The target was a cytosolic protein from Bacillota.

Target sequence: MGFMDMFKTHFESGERATDEVLMTHYYKNNYQQTKAGLLEVAKELDFNVAFEDDIRQELMLKRKDCEVIVTIVKINPIETTVDFTVNTAGLISFGKGKKVIQSLYQALDKRLMFKGLALNR

Starting minibinder: GLLKRLNAIFRQPGVSDDRIMAEVLREMEASGEVPPEEIRELREEFESMGPRGRAKMRRRMFLAVSLAQ

Predicted starting complex, target first:
Amino acid sequence: MGFMDMFKTHFESGERATDEVLMTHYYKNNYQQTKAGLLEVAKELDFNVAFEDDIRQELMLKRKDCEVIVTIVKINPIETTVDFTVNTAGLISFGKGKKVIQSLYQALDKRLMFKGLALNR
Amino acid sequence: GLLKRLNAIFRQPGVSDDRIMAEVLREMEASGEVPPEEIRELREEFESMGPRGRAKMRRRMFLAVSLAQ
Repeated sequence: MGFMDMFKTHFESGERATDEVLMTHYYKNNYQQTKAGLLEVAKELDFNVAFEDDIRQELMLKRKDCEVIVTIVKINPIETTVDFTVNTAGLISFGKGKKVIQSLYQALDKRLMFKGLALNR
Repeated sequence: GLLKRLNAIFRQPGVSDDRIMAEVLREMEASGEVPPEEIRELREEFESMGPRGRAKMRRRMFLAVSLAQ
């Protein structure tokens, strides 16, 4: 197993995802509101906030079973998108990455003004 | 070790993806712990991508290094 193999075991949401669970969520919330919502979701789902980069608009969330980088994109002054990149710990992780993303989106949607999925295909 | 130093490189807020990857590749090369072929493949893959792909690759590598830590 080569050094490069460690970079191949992750799950991502995105505009071009074919699985609805992995499609980018759009919110009628600005950057600070969206970040605040994500910090509350982290508390709810037992993630520690390991790293914050407001310039890059990313957060790293860590939990015993997985790590997540959250990407927030400002579409305009009052709207943002959120995407997740997830790596899970464990020997076999079939579908675990999708379930983590699903739970993060479900919790976030309750706290923010959900607008839609993958609106900028 | 190498993983600690790579982690520190990834944790520089606001530094461009190109700069992060240049530092990561230089560190891997200087360490002698990564086969040169793998470093070359990583560099070529990164350079073949546009800005969105480069950002995705950086995030994937950051997660991998963080988990290995």

Every structure here was modelled, and every binding outcome is a prediction drawn from those models rather than a measurement.

With V34M swapped in, the first mutant ended up with about the same predicted binding as the starting design, which remained the incumbent. This binder loop position rested against the target's helical F3 as either valine or methionine. Binder M61 and V65 also reached F3 in the mutant, to no evident benefit.

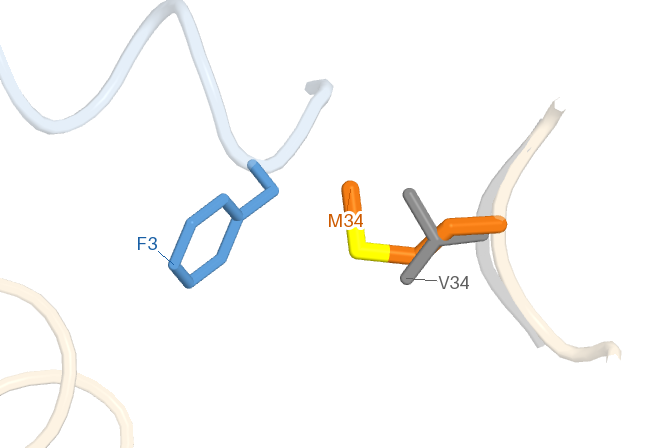
V34M beside target F3, with the old side chain in gray, the new one in orange and the target's residues in blue. Each close-up shows one of several predicted models, with close polar atoms joined by dashes; the text follows the consensus of the predictions, so the two can differ.

Predicted affinity following R58V turned out lower. In the binder's fourth helix, R58 had formed a salt bridge with target E58 and lain against target R56, despite their like charges. Valine offers neither the charge nor the reach, a plausible explanation, although the mutant could not be placed reliably on the target.

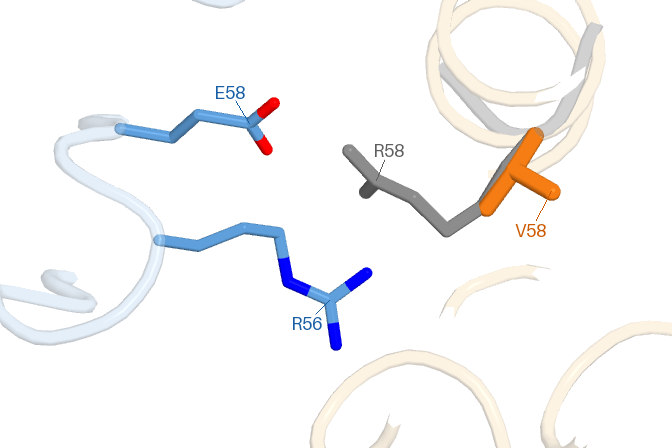
R58V laid onto the earlier design's pose, with target R56 and E58.

Incorporating R60K, L63E and S66E together reduced computed affinity. All three sat in the fourth helix, where R60 had touched target H10, L63 had nestled among target strand residues E67 to I69 and T85 to N87, and S66 had hydrogen-bonded to target E67. Burying a charge in place of L63 looked costly, but no dependable complex emerged and the swaps were not separated.

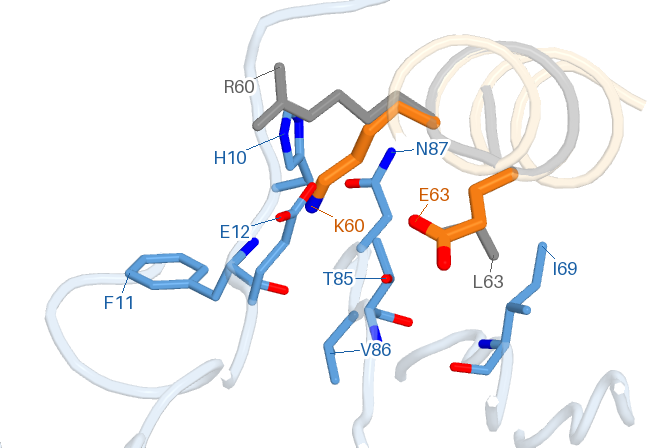
L63E and R60K laid onto the earlier pose, with target residues including H10, E12, I69 and N87.

S66D yielded a binder predicted to grip the target far more firmly, and it became the incumbent. The aspartate kept serine's contact with target M60, lost the hydrogen bond to target E67 and gained a salt bridge with target K62. That pairing apparently outweighed the cost of sitting near the negatively charged E67.

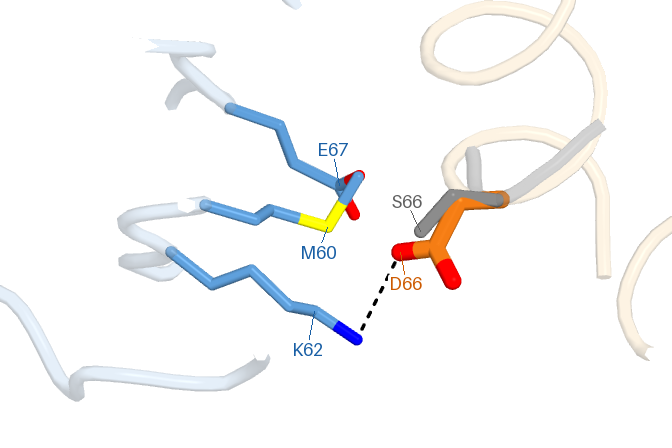
S66D with target M60, K62 and E67.

Given G53A, the model expected diminished binding. Neither glycine nor alanine made steady contact with the target from this spot in the fourth helix, so the contacts left the loss unexplained.

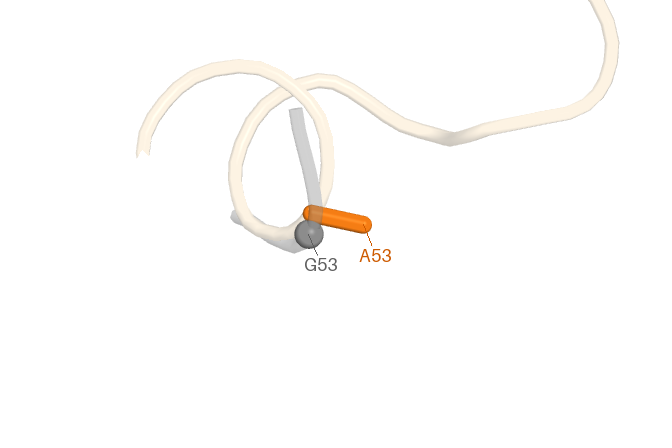
G53A, with no target residue close enough to draw.

Swapping in V15L left a weaker predicted binder. This loop residue kept its backbone hydrogen bond to target R56, but binder D17 lost its salt bridge to that arginine, and binder P13 came away from target F51. The larger side chain may have nudged the loop and its neighbours out of position.

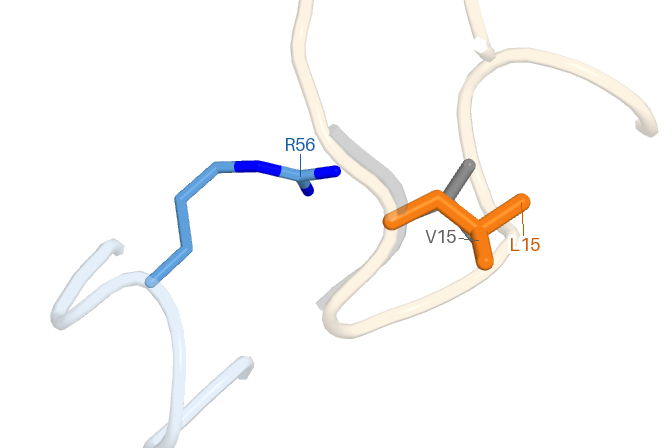
V15L with target R56.

Computed affinity following E38L turned out far lower. From the third helix, leucine touched target F3 as well as M4, which glutamate had already reached. However, binder L2 and L3 lost their hold on F3, and L3 also left target M6. Leucine may have displaced the first helix, a loss that new contacts from binder K56 and R60 to target E12 seemingly could not repay.

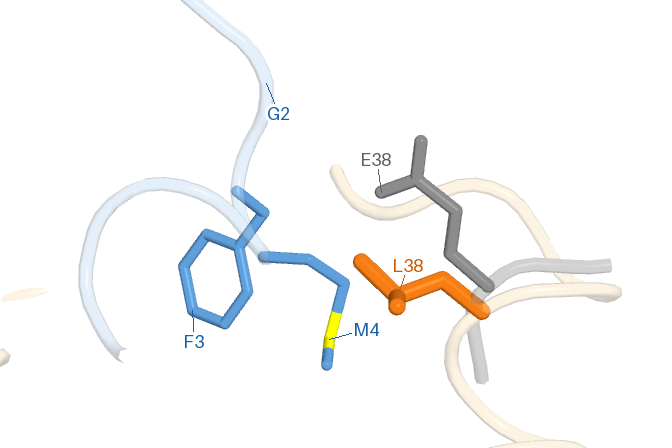
E38L with target G2, F3 and M4.

Incorporating L42F did not appreciably alter predicted affinity, so the incumbent stayed. Both side chains leaned on target M4 from the third helix, and the aromatic ring found no additional partner.

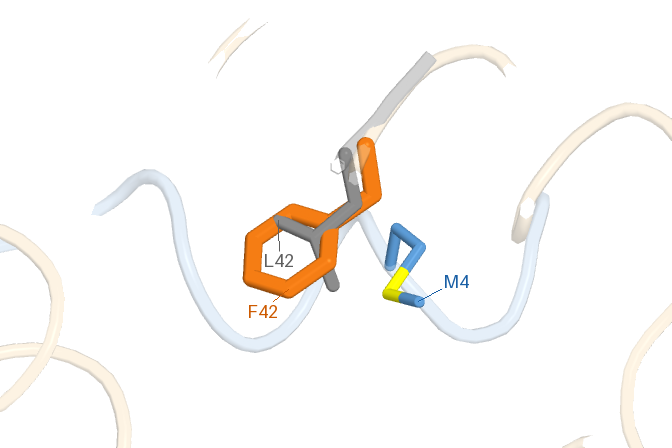
L42F with target M4.

R58D, D66A and L67P yielded a binder expected to hold the target far less firmly. No trustworthy pose was found. The swaps removed the side chains that had paired with target E58 and K62, and put helix-breaking proline where leucine had touched target E67, N87 and A89. Any of these could have contributed.

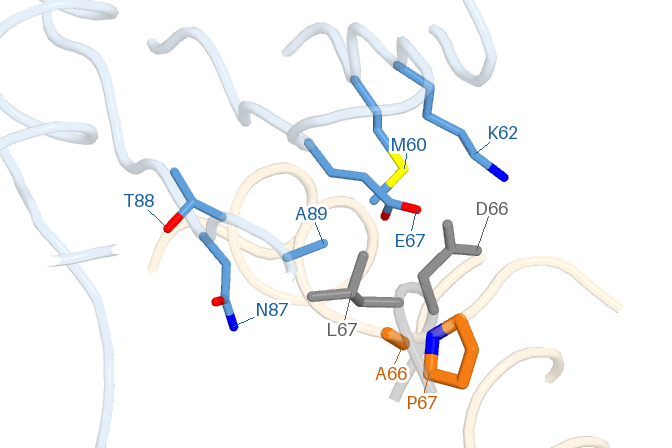
D66A and L67P laid onto the earlier pose, with target residues including M60, K62, E67 and N87.

Given R58N, the model expected greatly diminished binding, and the mutant's placement was uncertain. Asparagine is polar, but like valine it is short and uncharged. Together, the two results suggested that polarity alone could not replace arginine's reach and its salt bridge to target E58.

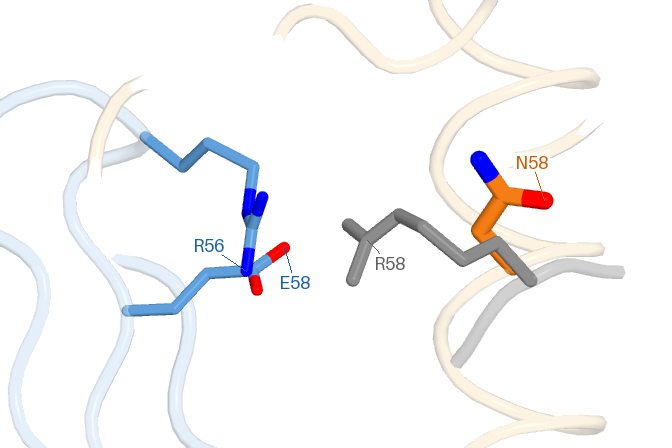
R58N with target R56 and E58.

With E38D, R52E and K56I swapped in, the binder ended up far weaker in the prediction. Binder E38 had rested on target M4, while in the fourth helix K56 had only grazed target E12 and R52 had no steady partner. Making that helix less positive may have suited the target's acidic residues poorly, but without a reliable complex the cause stayed open.

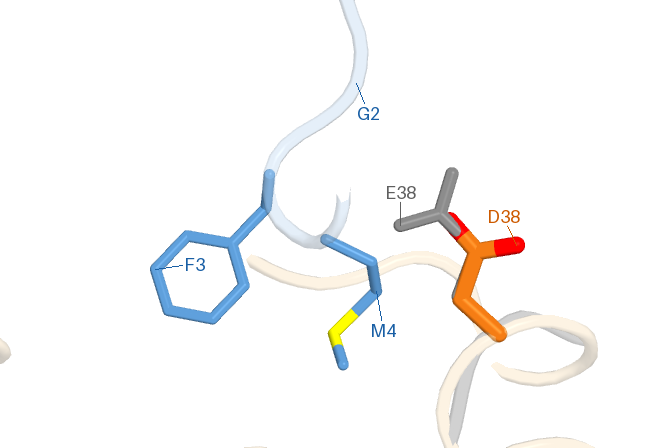
E38D laid onto the earlier pose, with target G2, F3 and M4.

Predicted affinity following L67W turned out higher, and this mutant took over as incumbent, carrying S66D with it. Near the end of the fourth helix, tryptophan kept leucine's contacts with target E67, N87 and A89 and extended to target loop residues D65 and G90. The broad ring probably helped by covering more surface, even though binder P13 lost touch with target D53.

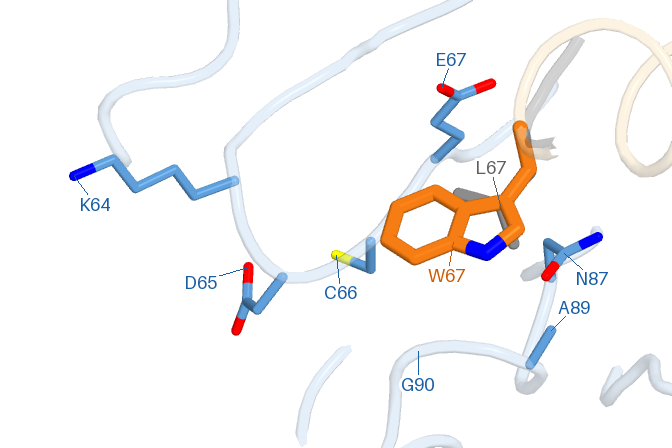
L67W with target residues including D65, E67, N87, A89 and G90.

Incorporating G53A into this new incumbent reduced modelled affinity again. The position still had no steady target contact. Elsewhere, binder R11 came near the like-charged target K62, while binder M28 and L42 lost target M4 and F7, respectively. The repeated loss hinted that glycine mattered to the binder's own shape.

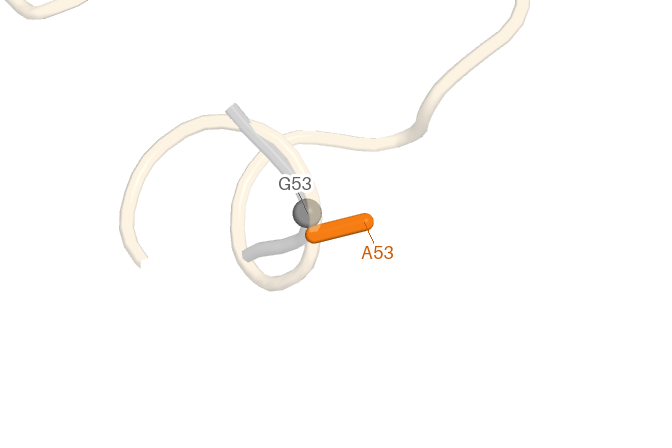
G53A, with no target residue near enough to be shown.

P13R, L42F and S48N yielded a binder predicted to grip more firmly, and all three were carried forward. In the binder loop, R13 kept proline's contact with target F51 and added a hydrogen bond to the backbone of target E52. In the third helix, F42 touched target M4 but no longer F7, and position 48 had no steady target contact before or after.

Binder R60 also gained a hydrogen bond to target H10, while binder G14 lost one to target D53 and binder M28 left target F7. Since L42F alone had been neutral earlier, P13R was a tempting explanation, but no mutant isolated it.

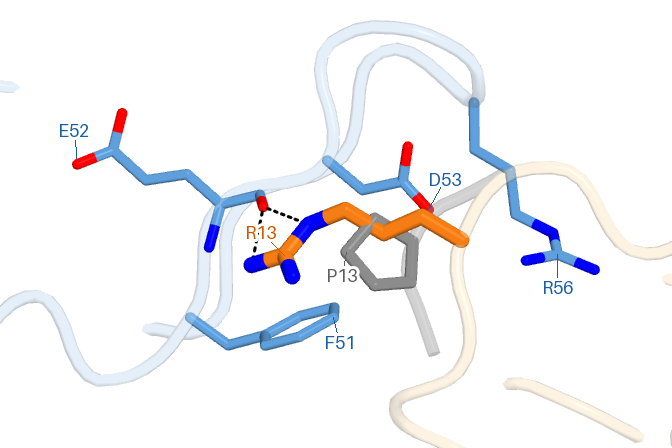
P13R with target F51, E52, D53 and R56.

Given L63T, the model expected sharply diminished binding. Leucine had spanned two target strands, whereas threonine reached only I69. Binder R60 also lost its hydrogen bond to target H10, and binder W67 lost target E67 and G90. A smaller, more polar side chain apparently left this patch underfilled and loosened the surrounding helix's hold.

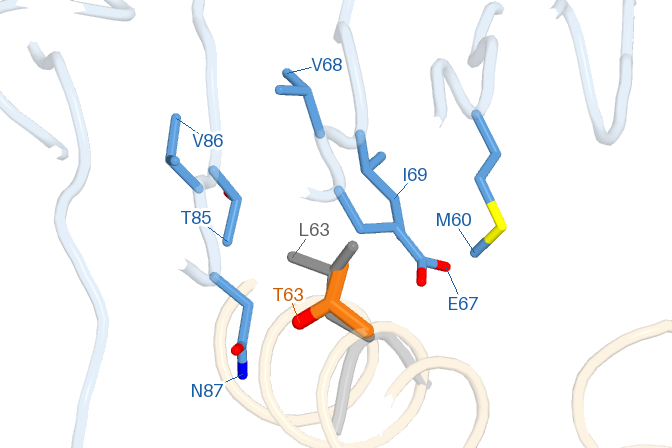
L63T with target M60, E67 to I69 and T85 to N87.

Swapping in E38V, F42V and W67Y produced a far weaker predicted binder. In the incumbent, E38 had hydrogen-bonded to the backbone of target F3 and M4, which valine's side chain cannot do. Binder V42 still touched M4, while Y67 kept target E67 but traded D65, C66 and G90 for T88 and A89, hydrogen-bonding to the latter's backbone. Binder L2, L3 and M28 also lost contacts with the target's helix. The blame could not be assigned to one swap.

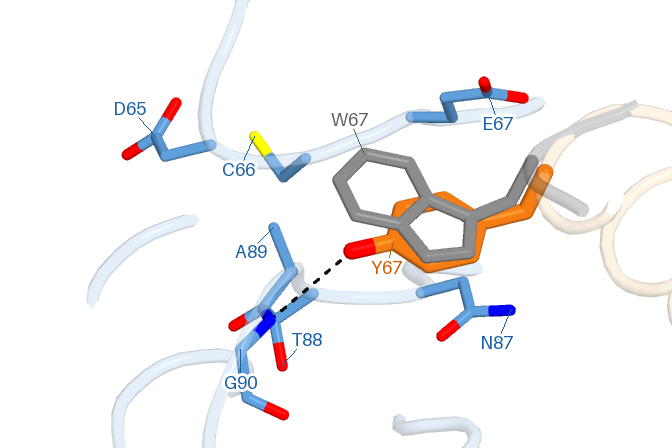
W67Y with target D65 to E67 and N87 to G90.

Computed affinity following I20M turned out essentially unchanged, and the incumbent stayed. Either side chain merely brushed target R56 from the second helix. Binder K56 gained a contact with target E12, and binder L63 a backbone hydrogen bond to target N87, without a clear effect.

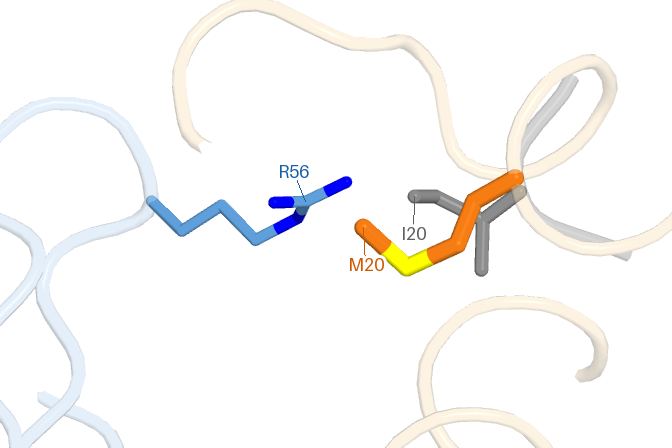
I20M with target R56.

The best design overall carried P13R, L42F, S48N, S66D and L67W. It was predicted to bind far better than the start, and its interface was modelled with confidence.

Final sequence: GLLKRLNAIFRQRGVSDDRIMAEVLREMEASGEVPPEEIREFREEFENMGPRGRAKMRRRMFLAVDWAQ

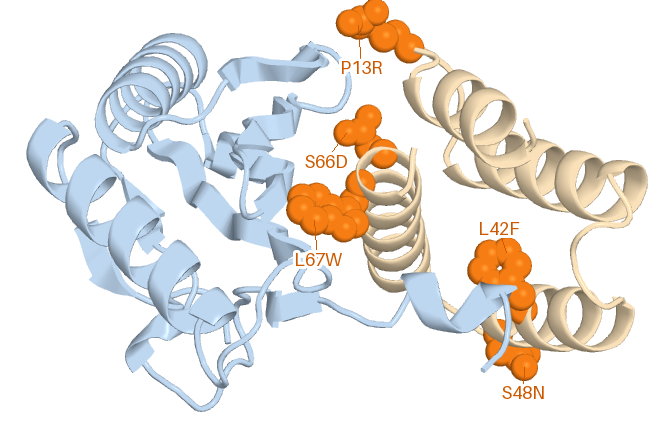
The whole final complex, with the target in pale blue, the binder in pale orange and the side chains that differ from the start as orange spheres.

The predictions favored a binder whose fourth helix carried most of the interface. That meant a large hydrophobic side chain at 63, here leucine, across the target's strands, beside F62 on target F51, M60 and I69. Matched charges flanked this core, with binder R58 and R59 pairing with target E58 and aspartate at 66 with target K62. At 67, a broad tryptophan ring reached the target's loops.

Around the edges, the models favored glutamate at 38 against the start of the target's helix, and a binder loop that kept D17 paired with target R56. Arginine at 13 belonged to a favored combination, and modest hydrophobic exchanges at 20, 34 and 42 were tolerated. The changes to avoid were short, uncharged residues at 58, a small polar one at 63, a hydrophobic replacement at 38, and extra bulk at V15 or G53.